The target was a putative restriction endonuclease domain-containing protein from Symmachiella.

Target sequence: MSKPQLFITDADAGLELSAEEYAEADFQPPCKYERAQRRITVLPPPGHYHFLIVERIHELLVTYKFAHKHVIQHVIQESWIAINKKTDRRPDLAVYLHNQDAQQQIPQRIPEIVFEIVSPGSDAHDRDYVEKRNDYEQAGVQEYVIVDRFEHRVTVLRRDDETFVESTLQDGDDYTSPLLPGLQIPLKGII

Starting binder sequence: MEDYRITNLVRQMIKGISNEFEKEEFLEASRLSREQLEQLRRFYRRHGDQLAYKIVERVLEEQ

Predicted starting complex, target first:
Amino acid sequence: MSKPQLFITDADAGLELSAEEYAEADFQPPCKYERAQRRITVLPPPGHYHFLIVERIHELLVTYKFAHKHVIQHVIQESWIAINKKTDRRPDLAVYLHNQDAQQQIPQRIPEIVFEIVSPGSDAHDRDYVEKRNDYEQAGVQEYVIVDRFEHRVTVLRRDDETFVESTLQDGDDYTSPLLPGLQIPLKGII
Amino acid sequence: MEDYRITNLVRQMIKGISNEFEKEEFLEASRLSREQLEQLRRFYRRHGDQLAYKIVERVLEEQ
């Protein structure tokens, strides 16, 4: 062991790290740390309501997994996605479908579906609606779902060929997906 | 010099999986090499994580 382990804290916001350094680092709880354009982004720990929304969606996805064998392979909270050499993301929920042709090692595998629950603040808003939209589109995510309790909507970005096509859901709608036949996530009480 | 990048990332992803059975399923599907699984086993032994250690051992026995 000739190289000391990097230990990253919230004081290191903006610090430049290579993909290798990020992969090898330890991160101080309770913040979440992403890497954008080679620089550490520090995300504050989720608030109570944010956590409850994640927990509800997670519960419904796991229930679906066990009721519909061979559709969902994994549901991972705070997963990790290598977007490219410059950017790593930690989505609130990632869904990996069964893929008989998958040859990639974890973590190089890209989830088919990603959920992000919006945190307060204009920086968090731009991160989800602009930066992460571009990142997940580039990485090959099939469906990117933005859950926004502040604007009372869910934005669904569904890949058509190489680009996302956007649709919007409101309170009173259910989130559904062609990738998850039979799933219904009622949005009433979530947004 | 051993490369721990992949196994470090896998350990972070495992933290986001809700139960032991699903963690085992994840590792079985991960396509990690035997060397990488042995790295995980050594890590969990060194850090006293007996449940994760046993999960990795079962996965290794299937190879």
């Amino acid at each position: 062991m000739s190289k000391p382990q990097l230990f990253i804290t919230d004081a290191d916001a903006g610090l430049e790290l290579s993909a290798e350094e990020y992969a090898e680092a330890d991160f101080q709880p309770p913040c979440k740390y992403e890497r954008a354009q080679r620089r550490i982004t520090v995300l504050p720990p989720p608030g109570h309501y944010h956590f409850l929304i994640v927990e509800r969606i997670h519960e419904l996805l796991v229930t679906y997994k066990f009721a519909h064998k061979h559709v969902i392979q994994h549901v991972i909270q705070e997963s990790w996605i290598a977007i490219n050499k410059k950017t790593d993301r930690r989505p609130d929920l990632a869904v990996y479908l069964h893929n008989q042709d998958a040859q990639q090692q974890i973590p190089q595998r890209i989830p088919e579906i990603v959920f992000e629950i919006v945190s307060p603040g204009s920086d968090a808003h731009d991160r989800d609606y602009v930066e992460k939209r571009n990142d997940y589109e580039q990485a090959g995510v099939q469906e990117y779902v933005i859950v926004d309790r502040f604007e009372h909507r869910v934005t669904v970005l569904r890949r058509d060929d190489e680009t996302f096509v956007e649709s919007t859901l409101q309170d009173g709608d259910d989130y559904t997906s062609p990738l998850l036949p039979g799933l219904q996530i009622p949005l009433k009480g979530i947004i | 010099m051993e490369d721990y990048r992949i196994t470090n990332l896998v350990r972070q992803m495992i933290k986001g999986i809700s139960n032991e059975f699903e963690k085992e399923e994840f590792l079985e599907a991960s396509r990690l090499s035997r060397e990488q699984l042995e790295q995980l086993r050594r890590f969990y032994r060194r850090h006293g994580d007996q449940l994760a250690y046993k999960i990795v051992e079962r996965v290794l026995e299937e190879q």

All structures and binding outcomes described here were computed, and none was measured in an experiment.

The first step was M13L, in the binder's first helix, where the methionine lay against the target's I106 and P107. Introducing it was predicted to lower binding sharply relative to the parent, meaning the best design so far, here the starting one. The variant had no reliable placement on the target. Leucine is just as hydrophobic but shorter and branched, so the site may have needed methionine's reach and flexibility.

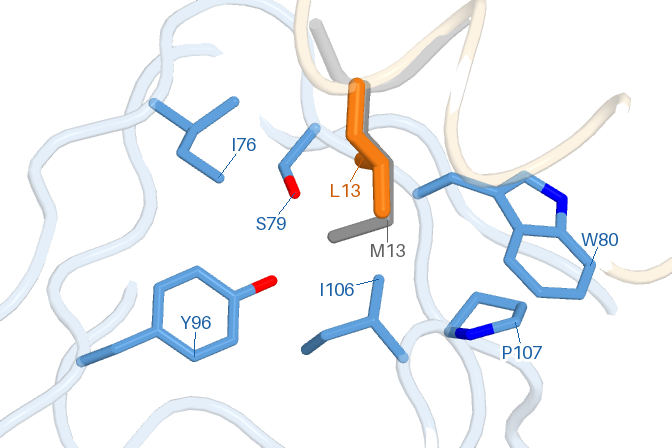
M13L overlaid on the parent's pose near the target's I106 and P107, with the old side chain gray, the new one orange and target residues blue. Throughout, dashed lines are the polar contacts of just the one model drawn; a bond that most other predictions lack is treated as absent in the text.

Next came A29L, in the second helix, where the alanine only grazed the target's Q73 and H74. For this variant, binding was expected to be much weaker than the parent's. No convincing complex emerged, perhaps because a bulky hydrocarbon sat poorly against those polar side chains.

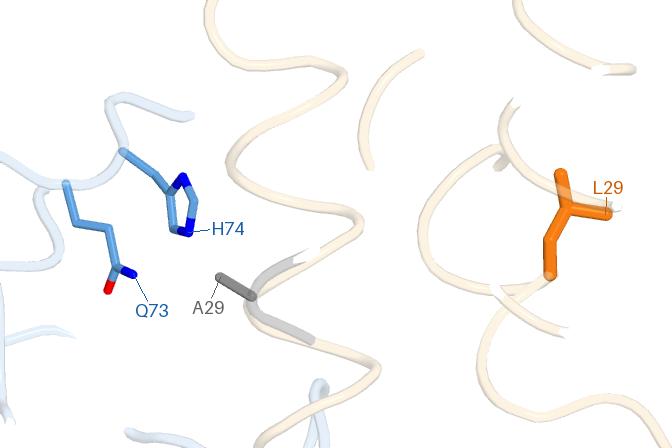
A29L overlaid on the parent's pose, beside the target's Q73 and H74.

L9Q/M13K replaced two first-helix residues: L9 rested on the target's A23, W80 and P107, and M13 on its I106 and P107. The prediction was that the pair greatly weakened binding. The model could not place the binder with confidence. Putting an amide and a charge on a largely nonpolar patch was probably costly, though their separate effects were unknown.

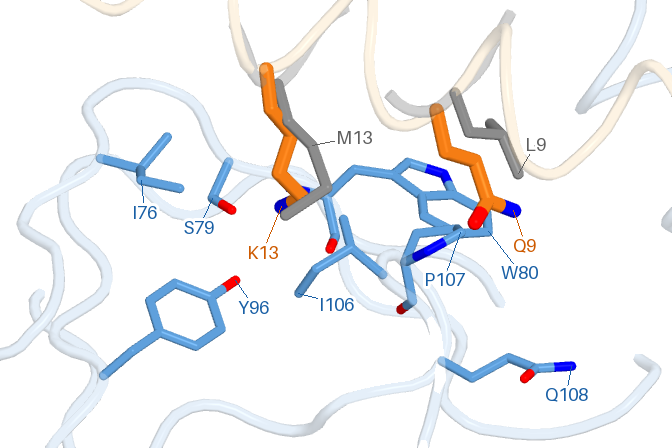
L9Q/M13K overlaid on the parent's pose, near the target's W80, I106 and P107.

L9M changed only the leucine that lay on the target's A23, W80 and P107. Introducing it raised predicted binding substantially, and the variant became the parent. M9 kept W80 and P107 but let go of A23. Elsewhere, the binder's R5 gained a salt bridge to the target's D88, V10 settled against the target's P107, and M13 left the target's I106. An unbranched side chain may have let the whole helix seat more comfortably.

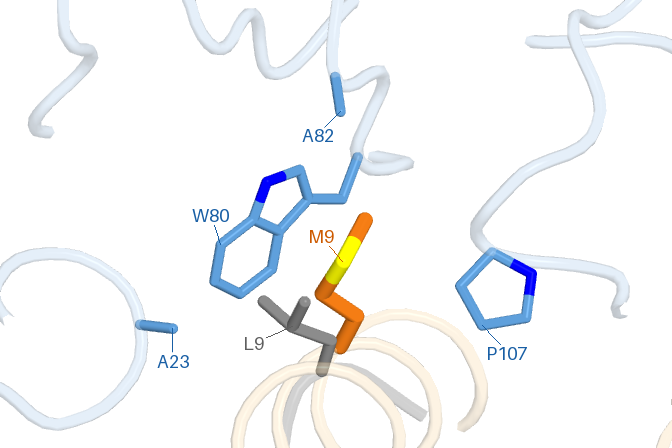
L9M with the target's A23, W80, A82 and P107.

In Q12M/L32A, the first-helix glutamine had leaned on the target's W80, while the loop leucine had just brushed its Q105. Binding for this variant was expected to fall far below the parent's. M12 and A32 kept those same contacts, but the binder's R5 lost its hold on the target's A19 and D88. The contacts did not reveal which change was responsible.

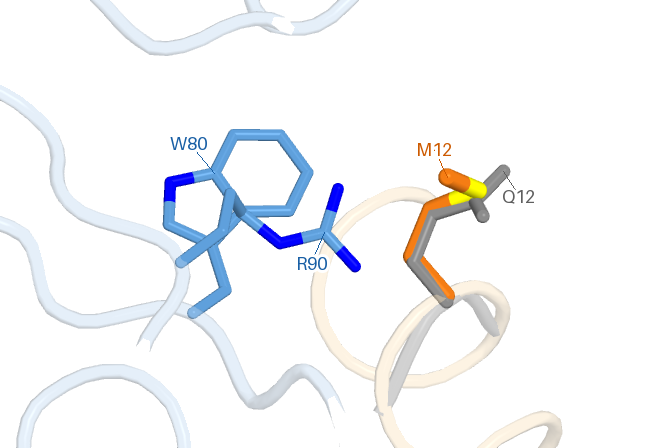
Q12M beside the target's W80 and R90.

Y4R/E25R/F26L took in a tyrosine that skimmed the target's E24, a glutamate salt-bridged to its K65, and a phenylalanine nestled against its H74, I76 and I106. The best guess from the model was a severe loss of binding. No dependable pose was found. Arginine at 25 would face a like charge and leucine at 26 would fill less space, and either could have hurt.

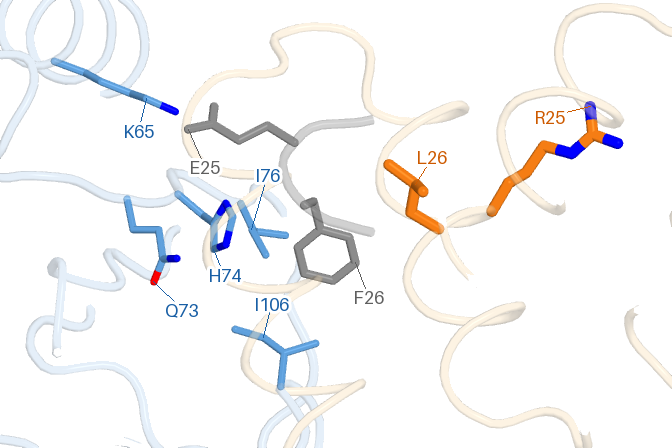
E25R and F26L overlaid on the parent's pose, with the target's K65, H74, I76 and I106.

E2Q/S30N followed. The binder's E2 sat near the like-charged E20 of the target, and S30, ending the second helix, lay against the target's I106 and shared a backbone hydrogen bond with it. Introducing the pair was predicted to cut binding heavily, and the binder's position became uncertain. Removing a repulsion should have been harmless, so I suspected that asparagine crowded the close backbone approach.

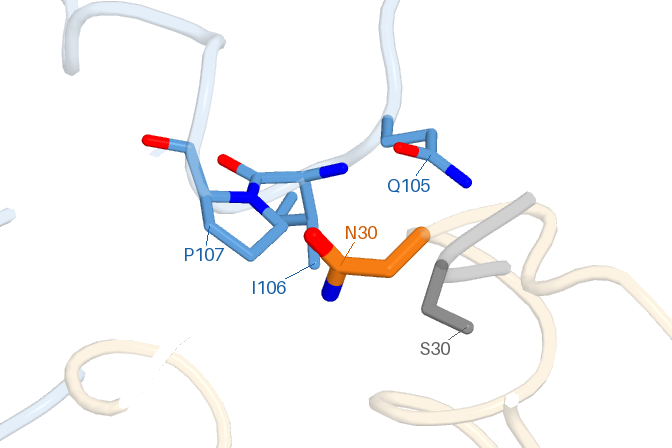
S30N overlaid on the parent's pose, by the target's Q105, I106 and P107.

Q12H replaced the glutamine lying on the target's W80. For this variant, expected binding was on par with the parent's, so the parent stayed. Histidine also lay on W80, although the binder's S30 lost its packing against the target's I106. Either polar side chain seemed able to cover the tryptophan.

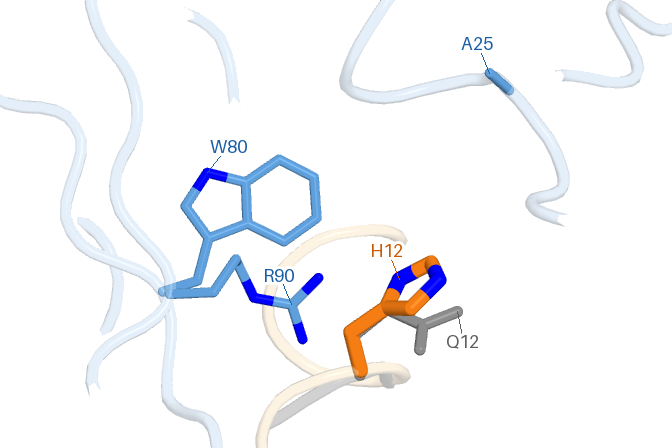
Q12H with the target's A25, W80 and R90.

M9R/F26L/L32S altered the methionine on the target's W80 and P107, the phenylalanine on its H74, I76 and I106, and the leucine at the edge of its Q105. The prediction was much weaker binding. No credible docking remained, plausibly because two hydrophobic anchors were disturbed at once, one by charge and the other by shrinkage.

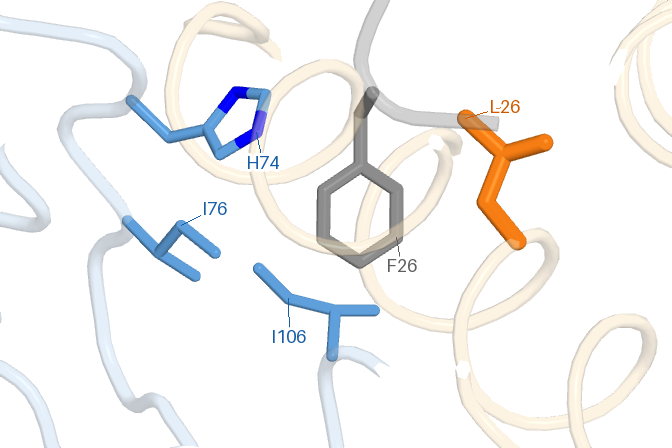
F26L overlaid on the parent's pose, against the target's H74, I76 and I106.

E2S/A29D/S30A changed the glutamate near the target's E20, the alanine just reaching its Q73 and H74, and the serine paired with the backbone of its I106. Introducing these raised predicted binding, and all three were carried forward. D29 packed against and hydrogen-bonded to both Q73 and H74, A30 preserved the backbone bond, and S2 removed a charge repulsion. The binder's M1 and Y4 also met the target's Q108 and E24, respectively, while R5 drew near the target's like-charged R35. Aspartate appeared to offer the polar partners that leucine could not, but no variant isolated its share.

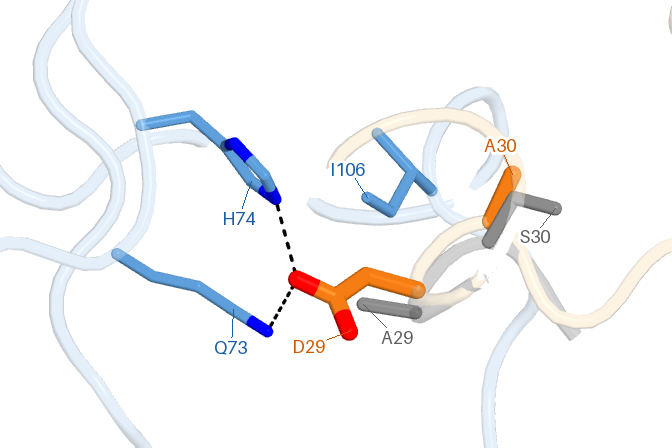
A29D and S30A with the target's Q73, H74 and I106.

I14L concerned a first-helix residue with no lasting contact with the target. Binding was expected to match the parent's, and the change was not kept. Leucine made no steady contact either, which probably explained the tolerance, and the binder's I6 slipped off the target's Q105 at no evident cost.

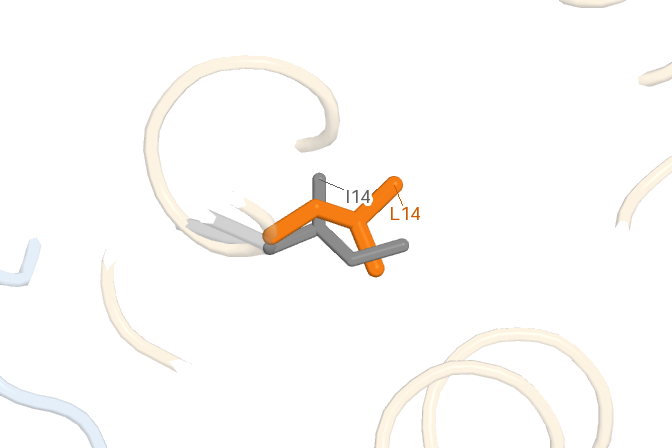
I14L, with no target residue close enough to draw.

V10A/R42D paired a valine resting on the target's P107 with a third-helix arginine that had no steady target partner. The model's guess was that this strengthened binding, and it became the new parent. A10 hardly reached P107, and D42 found no partner. The binder's I6 now met the target's Q108 as M1 left it, and M13 gained the target's Y96. A smaller residue at 10 may have let its neighbours settle, though an effect of the charge reversal could not be excluded.

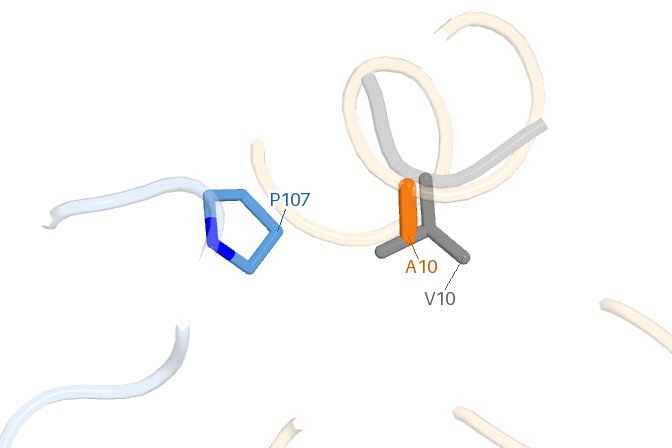
V10A next to the target's P107.

L32I swapped the loop leucine that brushed the target's Q105 for its isomer. Introducing it was predicted to lower binding, so leucine stayed. I32 lightly touched the target's Q105 and P107, which did not explain the drop. Branching closer to the backbone may have suited the loop less well.

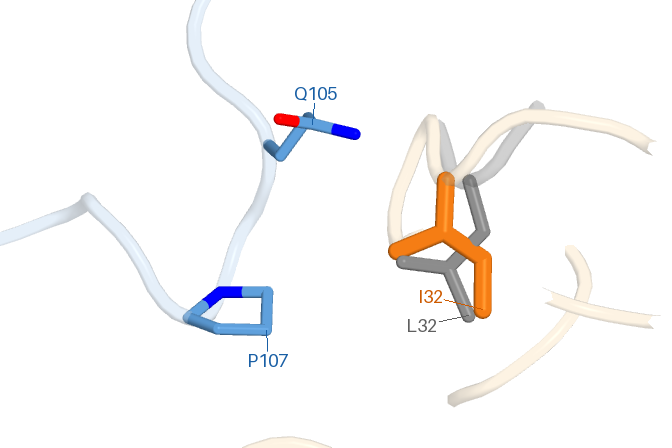
L32I near the target's Q105 and P107.

In D3R/N8Q/M9R, the aspartate had no stable contact, the asparagine hydrogen-bonded to the backbone of the target's A23, and the methionine lay on its W80 and P107. For this variant, expected binding was far weaker than the parent's. The pose could not be trusted. Arginine again sat on a nonpolar patch, and the longer glutamine may have overshot the backbone partner.

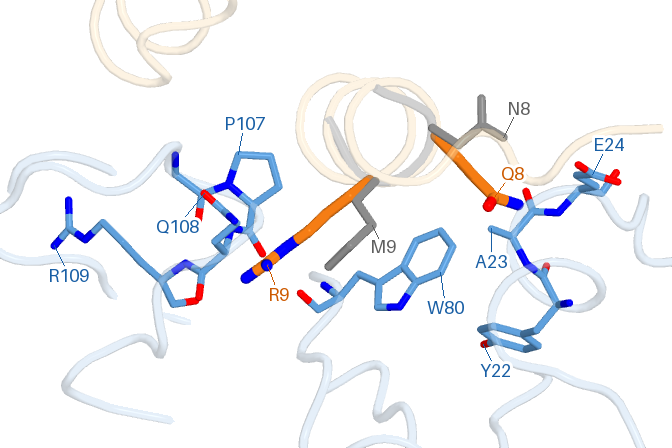
N8Q and M9R overlaid on the parent's pose, near the target's A23, W80 and P107.

S2T changed a serine that by now hydrogen-bonded to the target's E20. The prediction was essentially unchanged binding, and the parent was retained. Threonine kept the bond and added some packing on E20, suggesting that the extra methyl group offered little.

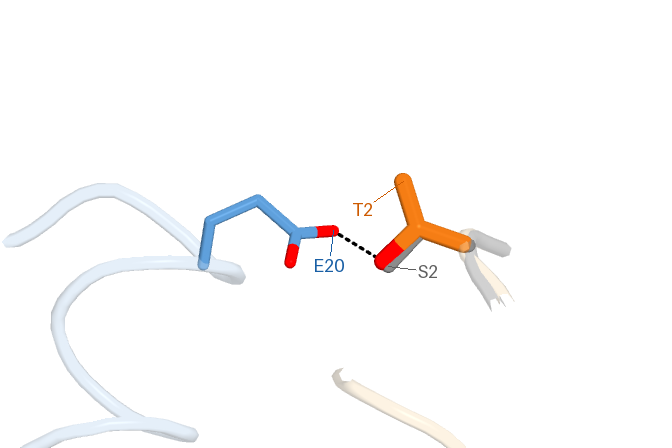
S2T with the target's E20.

R5H replaced a well-connected arginine, which packed on the target's A19 and A23, hydrogen-bonded to the A19 backbone, and formed a salt bridge with the target's D88 while close to its R35. Introducing it was predicted to leave binding intact, and the parent stood. Histidine kept only the packing. Relief from the repulsion with R35 may have offset the lost polar bonds, or those bonds were worth little.

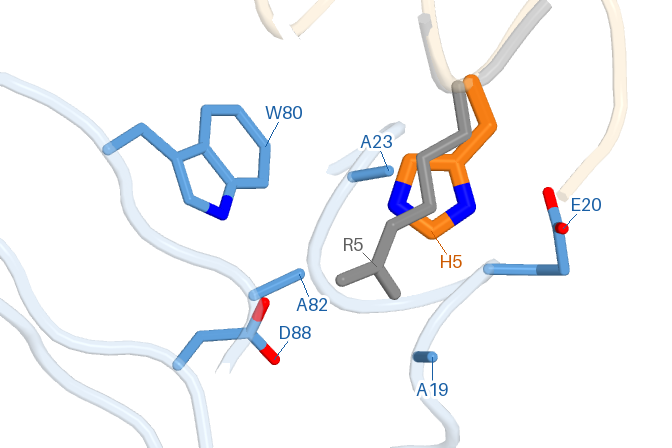
R5H among the target's A19, A23, W80 and D88.

Y4N/E25T/A30W changed the tyrosine on the target's E24, the glutamate engaging its K65 and H74, and the alanine held against its I106. For this variant, binding was expected to be much poorer than the parent's. No well-defined complex formed in the model. Tryptophan was probably too large for so close an approach, and threonine could not replace the salt bridge.

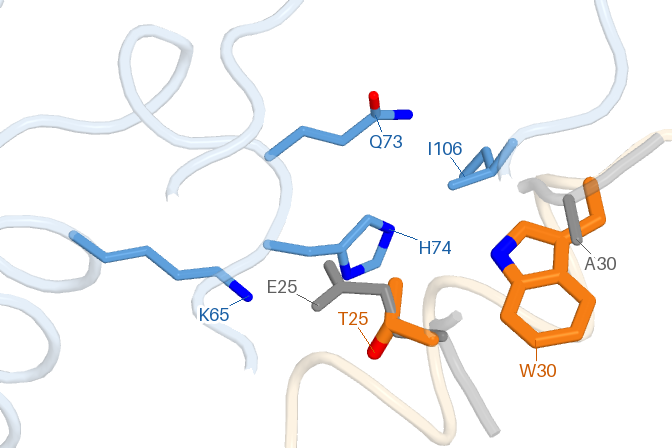
E25T and A30W overlaid on the parent's pose, with the target's K65, H74 and I106.

R5F/A30G altered the arginine spanning the target's A19, A23 and D88, and the alanine bonded to the backbone of its I106. The prediction was a steep loss of binding, so the parent remained. The binder shifted, leaving F5 without a steady contact and G30 merely grazing the target's Q105. The binder's S2, I6 and E25 also lost contacts with the target's E20, Q105 and H74, respectively. Since histidine had been tolerated at 5, lost charge alone seemed an unlikely cause. Phenylalanine may have fitted poorly, or glycine may have loosened the helix end.

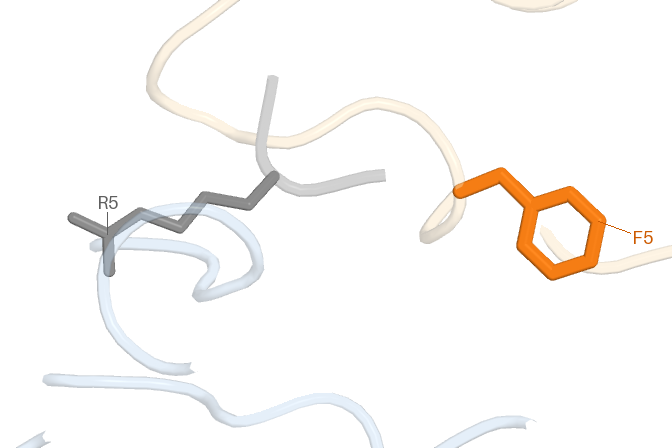
R5F with the parent overlaid on the variant's pose, and no target residue close enough to draw.

The best design overall was the one from the V10A/R42D step, carrying E2S/L9M/V10A/A29D/S30A/R42D. It had a confidently modelled interface and far stronger predicted binding than the starting design.

Final binder sequence: MSDYRITNMARQMIKGISNEFEKEEFLEDARLSREQLEQLRDFYRRHGDQLAYKIVERVLEEQ

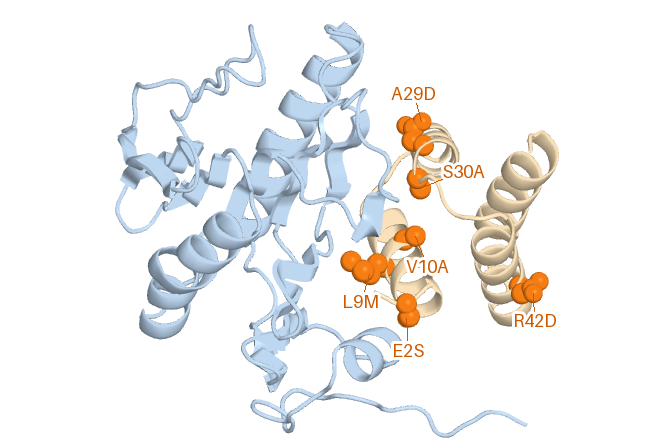
The whole final complex, with the target pale blue, the binder pale orange and side chains that differ from the start as orange spheres.

Taken together, the predictions favored flexible methionines at binder positions 9 and 13, covering the target's W80, P107, I76 and Y96. F26 lay against the target's H74, I76 and I106, and was only ever changed alongside other residues. Around this core, the favored design had aspartate at 29 for the target's Q73 and H74, glutamates at 22 and 25 for its K65, and a small alanine at 30 beside its I106 backbone. The binder's N8, G16 and R31 made further hydrogen bonds to the target's backbone. At the margins, serine or threonine served at 2, arginine or histidine at 5, and glutamine or histidine at 12.

The clearest things to avoid, by these predictions, were leucine at 13 or 29 and, less severely, isoleucine at 32. Polar or charged residues at 9 and 13, loss of the acid at 25, leucine at 26, and glycine or larger residues at 30 were also disfavored, though only in combination with other changes.